The target was ribosomal protein S17 from Sordariomyceta, a component of the small ribosomal subunit. The binder was a nanobody (VHH).

Target sequence: MSSPVAKAARRVTHELHGVVVSAGLMDKTVKVRVGGQKWNKIVNKWFADPKHYLVHDPNSSLRTGDVVSIVPGWPTSQHKRHVIKHIIAPYGTPTAERPPVPTLEERIADYEAKKAKKDERRAARRQEEENQRLEEKRLETEKKEAKRKAWEEAQQKRKPQTSASDVD

Starting nanobody: QLQLVESGGGLVQAGGSMRLSCAASGTSIPIFMGWHRQAPGKQRELVARIFDDWPTYDDSVKGRFTISRDNTKNTVYLQMNSLKVEDTAVYYCAAVTSFSSNARGGYDYWGQGTQVTVSS

Computed backbone of the complex, before any changes:
Amino acid sequence: MSSPVAKAARRVTHELHGVVVSAGLMDKTVKVRVGGQKWNKIVNKWFADPKHYLVHDPNSSLRTGDVVSIVPGWPTSQHKRHVIKHIIAPYGTPTAERPPVPTLEERIADYEAKKAKKDERRAARRQEEENQRLEEKRLETEKKEAKRKAWEEAQQKRKPQTSASDVD
Amino acid sequence: QLQLVESGGGLVQAGGSMRLSCAASGTSIPIFMGWHRQAPGKQRELVARIFDDWPTYDDSVKGRFTISRDNTKNTVYLQMNSLKVEDTAVYYCAAVTSFSSNARGGYDYWGQGTQVTVSS
Repeated sequence: MSSPVAKAARRVTHELHGVVVSAGLMDKTVKVRVGGQKWNKIVNKWFADPKHYLVHDPNSSLRTGDVVSIVPGWPTSQHKRHVIKHIIAPYGTPTAERPPVPTLEERIADYEAKKAKKDERRAARRQEEENQRLEEKRLETEKKEAKRKAWEEAQQKRKPQTSASDVD
Repeated sequence: QLQLVESGGGLVQAGGSMRLSCAASGTSIPIFMGWHRQAPGKQRELVARIFDDWPTYDDSVKGRFTISRDNTKNTVYLQMNSLKVEDTAVYYCAAVTSFSSNARGGYDYWGQGTQVTVSS
């Protein structure tokens, strides 16, 4: 059985190194350029193959120009973002003067706290729905009782008086 | 072992141009290279750096200096235009070769430096 820590550790093997090319345009997200080369066997030559990644920066620690290490996000978002692992070389503001980059342990703890809060909200919603269903059932039972009672009262008023009435 | 050797420094008039070269030996030129400078009595400061083919410049030199690399010549260059007296310093070529998550970061190989003097 894989723990969250073990699962996150396996993702570290896909570490990429790149430069922050834009920061501050999107909330807690930066664009990181990862350079690369492709060997072309036909001409026996390396060609540039740069790629850009959207990288989650949860504490807004990154600045344009930083050289950074990034890993695939954990847990993976709908958009399959990468996340900052650490700042290899800051640009401008020293690392010590910035909001710290969260450790893996901090990210896992934050994920677990958010999941627990989500689970609590779901449980509360289910309880509220059940309470509403029980209240609806209670009200329906009261209606049925009132209807039966009214029917019984109506039968009492219509109870035949034992009289010899015409026929008809 | 990686060695870095700067060249191209000297005396130049304000407004002039100069190109510094940093030749790597012992290994291929590292992907993460930088130029730093140190004026007398001041701390060494970053001038420009290049990660692969992406340059980053200190604001004081942006628009005037250009860093580039030529992997076939195993060399990184710093083209300095519109030089000012304030640019006078010893210029150092440096490399970052450690990218591990436990690394303290920073430049771990340095050249000997080359003097650039800008006269008014």

The site lay mostly on strands, including target H17 to V19, V21, R33, G65 to V67 and H86 to A89, and extended to P90 and Y91 in a loop. Numbering is sequential along each chain and follows no antibody scheme. Every structure and binding effect described here was computed rather than measured.

The first candidate combined W54F and T56N in CDR2 with V96T in CDR3, which made for a far worse predicted binder than the starting nanobody. Binder W54 had rested on target V19, V21 and R33, and binder T56 on target Y91, while binder V96 only grazed target I88. The variant could not be placed reliably, and no single replacement could be blamed.

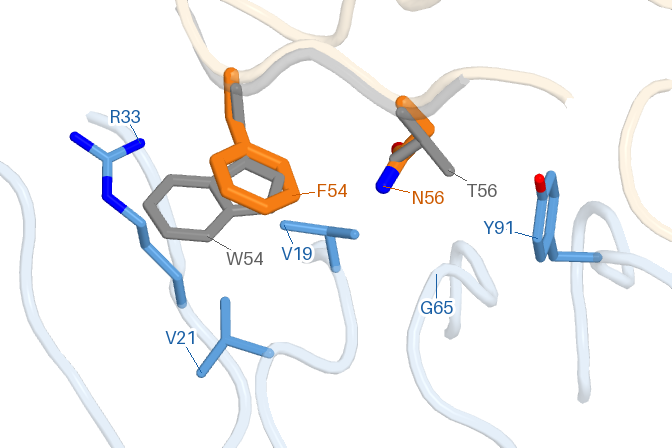
W54F and T56N near target V19, V21, R33 and Y91, with old side chains in gray, new ones in orange and target residues in blue. Only one of the repeated predictions is pictured each time, with dashes for its possible hydrogen bonds; the text goes by what most predictions agree on, which may be fewer bonds.

Next came R49E in CDR2, predicted to bind far more loosely than the current lead, still the starting nanobody. The arginine had hydrogen-bonded to the backbone of target G65, A89 and P90 and lain against A89 and Y91. Glutamate cannot donate hydrogen bonds to backbone carbonyls, which probably explained why no convincing complex emerged.

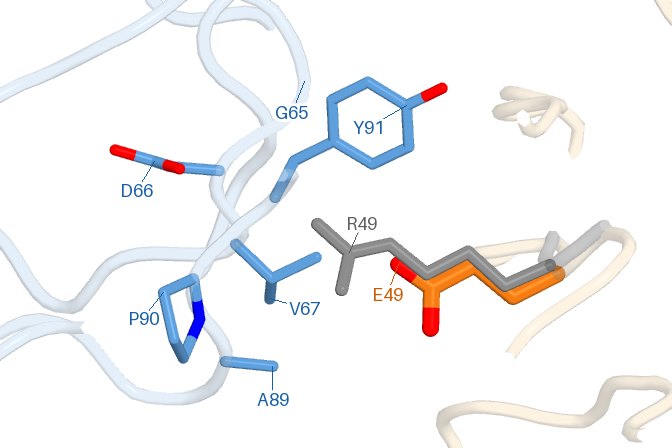
R49E beside target G65, A89, P90 and Y91.

Together, R49F, W54V and the CDR3 replacement S101Y rendered the nanobody far less potent in predicted binding. They removed the arginine's hydrogen-bond donors, shrank the side chain covering target V19 and V21, and added bulk where serine had met target H86. Any of these could have contributed, and the new contacts were uncertain.

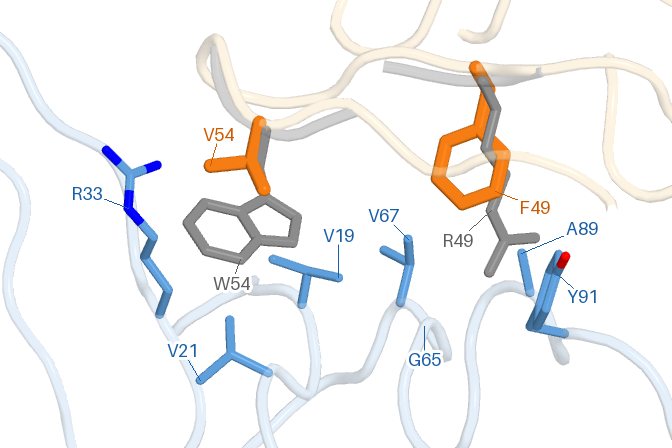
R49F and W54V with target V19, V21, R33, G65, A89 and Y91.

The CDR2 variant D52R was predicted to perform far worse than the current lead. The aspartate had only brushed target G35 and G36, and the variant had no dependable placement, so contacts did not explain the loss. A positive charge may have been unwelcome in a loop that approached target R33.

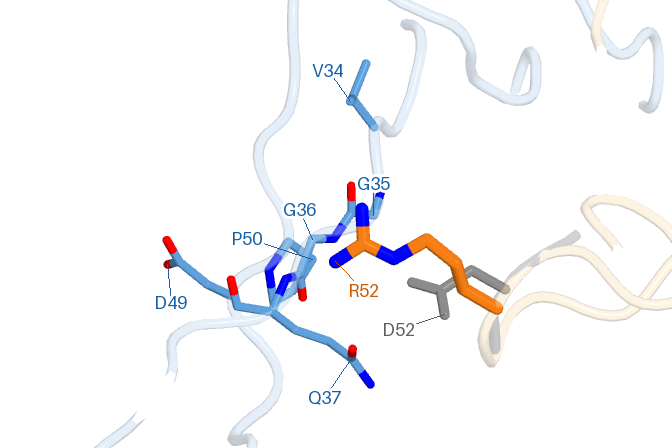
D52R near target G35, G36 and Q37.

In CDR3, F99Q made for a much poorer modelled binder. The phenylalanine had leaned on target H17 and I88. No clear binding geometry emerged with glutamine, whose flexible, polar side chain was presumably a poor substitute for a flat ring on that surface.

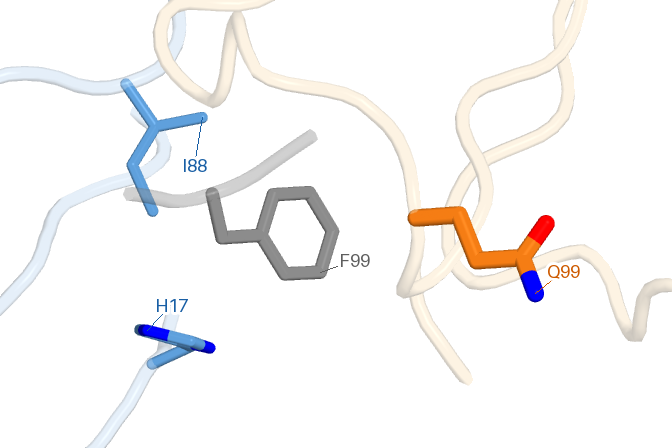
F99Q beside target H17 and I88.

When D53E in CDR2 was evaluated, predicted binding was looser than that of the current lead. The aspartate had formed a salt bridge with target R33. Glutamate kept the charge but added a methylene, so reach may have mattered, although the new arrangement was too uncertain to confirm this.

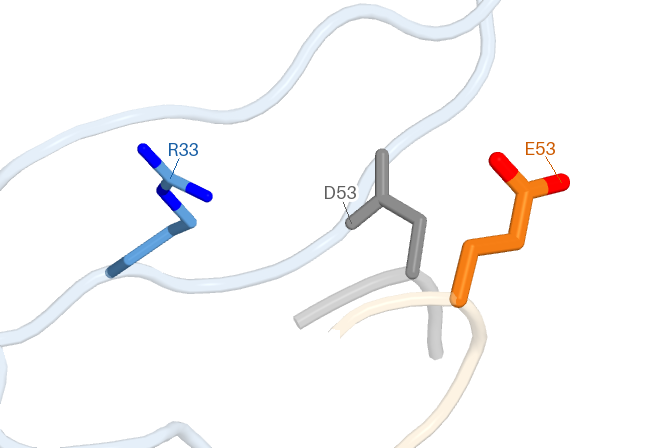
D53E with target R33.

F99I left the nanobody far less potent in computed binding. Isoleucine kept hydrophobic character where the ring had met target H17 and I88, yet gave no trustworthy complex. Taken with the glutamine result, this suggested that the position needed aromatic shape or reach.

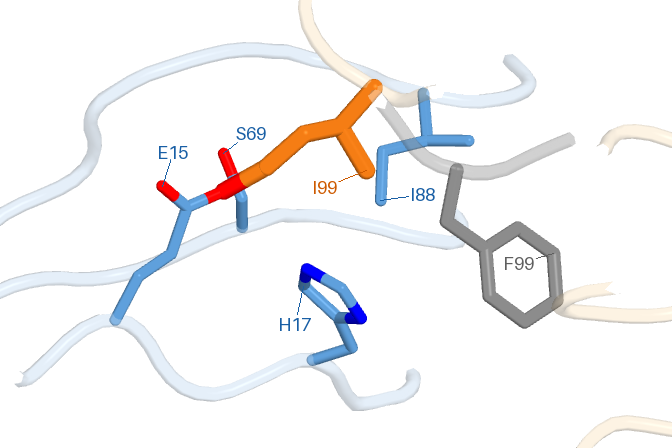
F99I among target E15, H17, S69 and I88.

The S101G variant performed about on par with the current lead in the predictions and was not kept. Serine had sat against target H86, whereas glycine only skimmed target H86 and I87. The serine side chain therefore seemed to contribute little.

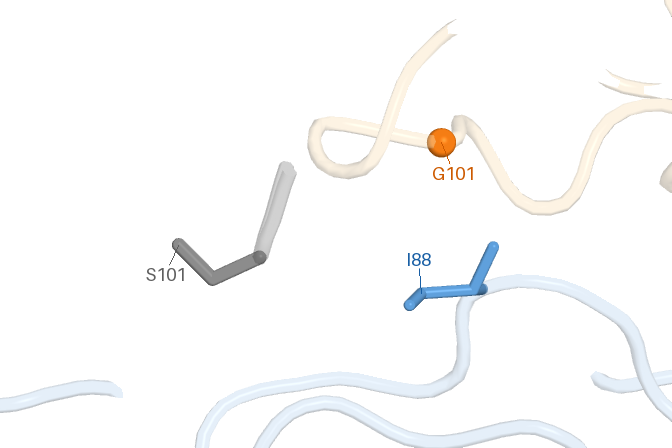
S101G near target I88.

R49Y made for a far weaker predicted binder. Tyrosine has a hydroxyl, but its rigid, neutral ring probably could not reproduce arginine's spread of hydrogen bonds to the backbone of target G65, A89 and P90. Where the variant would sit remained unclear.

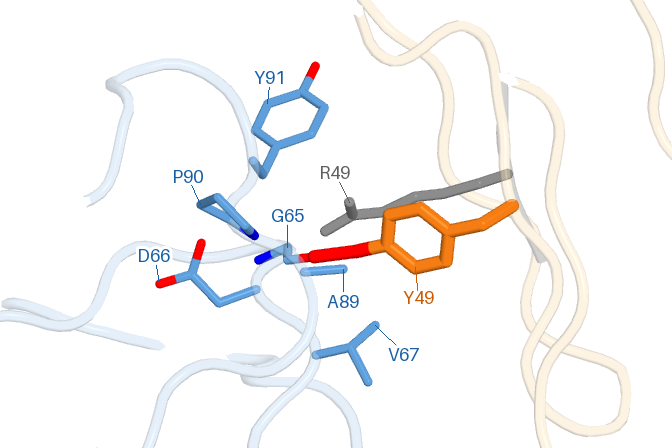
R49Y with target G65, A89, P90 and Y91.

The next candidate carried R49M, D53T and D58I, all in CDR2, and was expected to bind far more loosely than the current lead. It gave up both the arginine that held the target backbone and the aspartate that paired with target R33, while binder D58 had hardly reached target Y91. Lost polar contacts were a plausible cause, but no reliable structure emerged and the effects could not be separated.

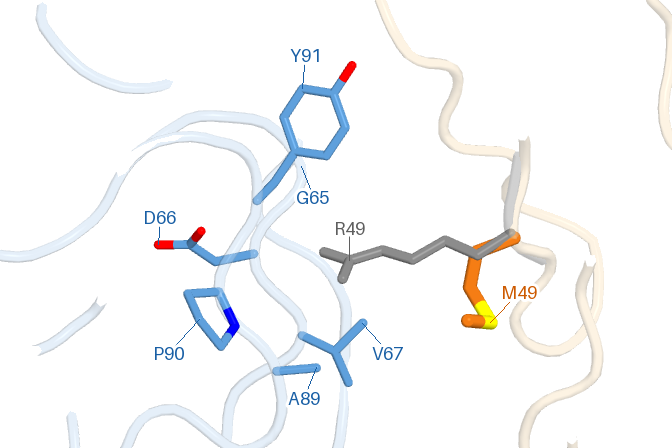
R49M near target G65, A89, P90 and Y91.

T56F rendered the nanobody less potent in modelled binding. Threonine had fitted against target Y91, and the phenylalanine variant found no well-defined position. A large ring may have crowded a spot suited to a small polar side chain.

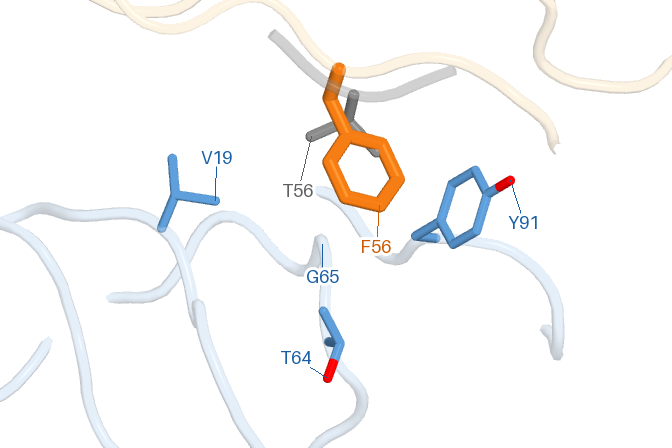
T56F among target V19, T64, G65 and Y91.

The F99Y variant was predicted to perform better than the current lead and took its place. Tyrosine kept the ring against target H17 and I88 and gained a backbone hydrogen bond to target H86, although binder R49 stopped packing against target Y91. This fitted the aromatic preference suggested by glutamine and isoleucine. Since the new bond involved the main chain, the hydroxyl may have helped indirectly, by adjusting how CDR3 sat.

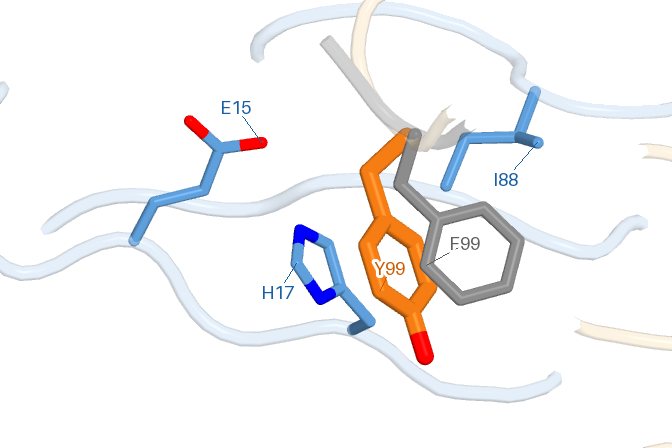
F99Y beside target E15, H17 and I88.

Added to F99Y, the CDR2 replacement Y57K made for a far worse computed binder. Binder Y57 had hydrogen-bonded to target Y91 through its backbone, which lysine could in principle also do, so that contact did not explain the result. The variant's placement was unresolved, and the ring may have been supporting the local fold.

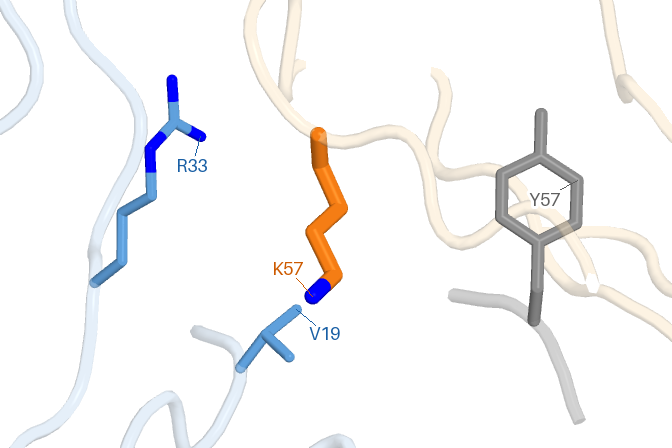
Y57K with target V19 and R33.

With F32L in CDR1, the resulting nanobody was predicted to bind more tightly than the current lead. Phenylalanine had contacted target V67, I88 and A89, whereas leucine kept only V67. Meanwhile, binder R49 shifted its packing from target A89 back to Y91. The smaller side chain may have let its neighbours settle more comfortably, and it was carried forward with F99Y.

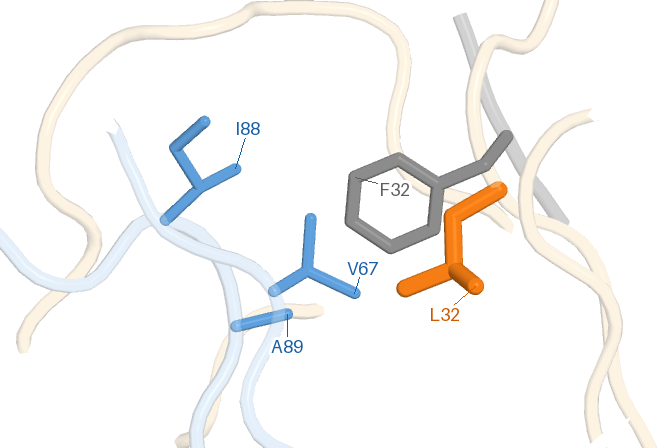
F32L near target V67, I88 and A89.

Combining W54Y and T56N with S100T in CDR3 rendered the nanobody more potent in predicted binding, and all three were kept. Like their predecessors, binder Y54 covered target V19, V21 and R33, binder N56 met target Y91, and binder T100 only grazed target H86 and I88. These unchanged contacts did not explain the gain, and no replacement could be credited alone. T56N had also appeared in the far poorer first candidate, so its own effect remained unknown.

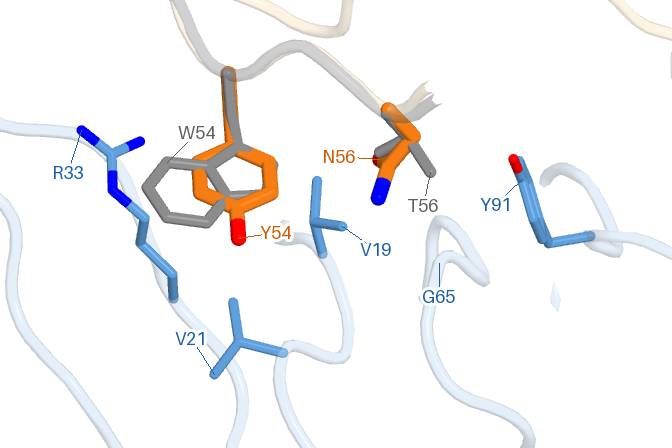
W54Y and T56N with target V19, V21, R33 and Y91.

The best design overall carried F32L, W54Y, T56N, F99Y and S100T. It ranked far above the starting nanobody in predicted binding, and its interface was modelled with moderate confidence.

Final nanobody: QLQLVESGGGLVQAGGSMRLSCAASGTSIPILMGWHRQAPGKQRELVARIFDDYPNYDDSVKGRFTISRDNTKNTVYLQMNSLKVEDTAVYYCAAVTSYTSNARGGYDYWGQGTQVTVSS

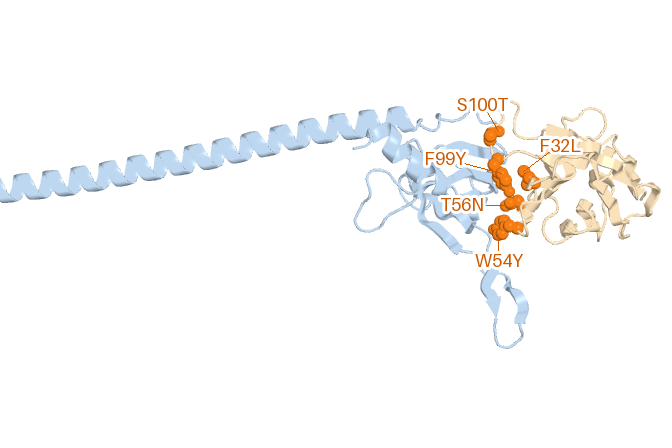
The whole final complex, with the target in pale blue, the binder in pale orange and side chains that differ from the start as orange spheres.

The predictions favored an interface built largely on CDR2. Its polar anchors were binder R49, donating hydrogen bonds to the backbone of target G65, A89 and P90, and the short acidic D53, paired with target R33. Aromatic rings covered the strands: binder F51 on target H17 to V19 and V67, binder Y54 on target V19, V21 and R33, and binder Y99 on target H17 and I88. Leucine was preferred to phenylalanine at binder position 32, against target V67. Target Y91 was met by the binder's R49, compact N56, framework L46 and Y57 backbone.

The changes to avoid, by these predictions, were replacing binder R49, lengthening D53, removing the ring at position 99, putting a bulky ring at 56, and introducing arginine at 52 or lysine at 57.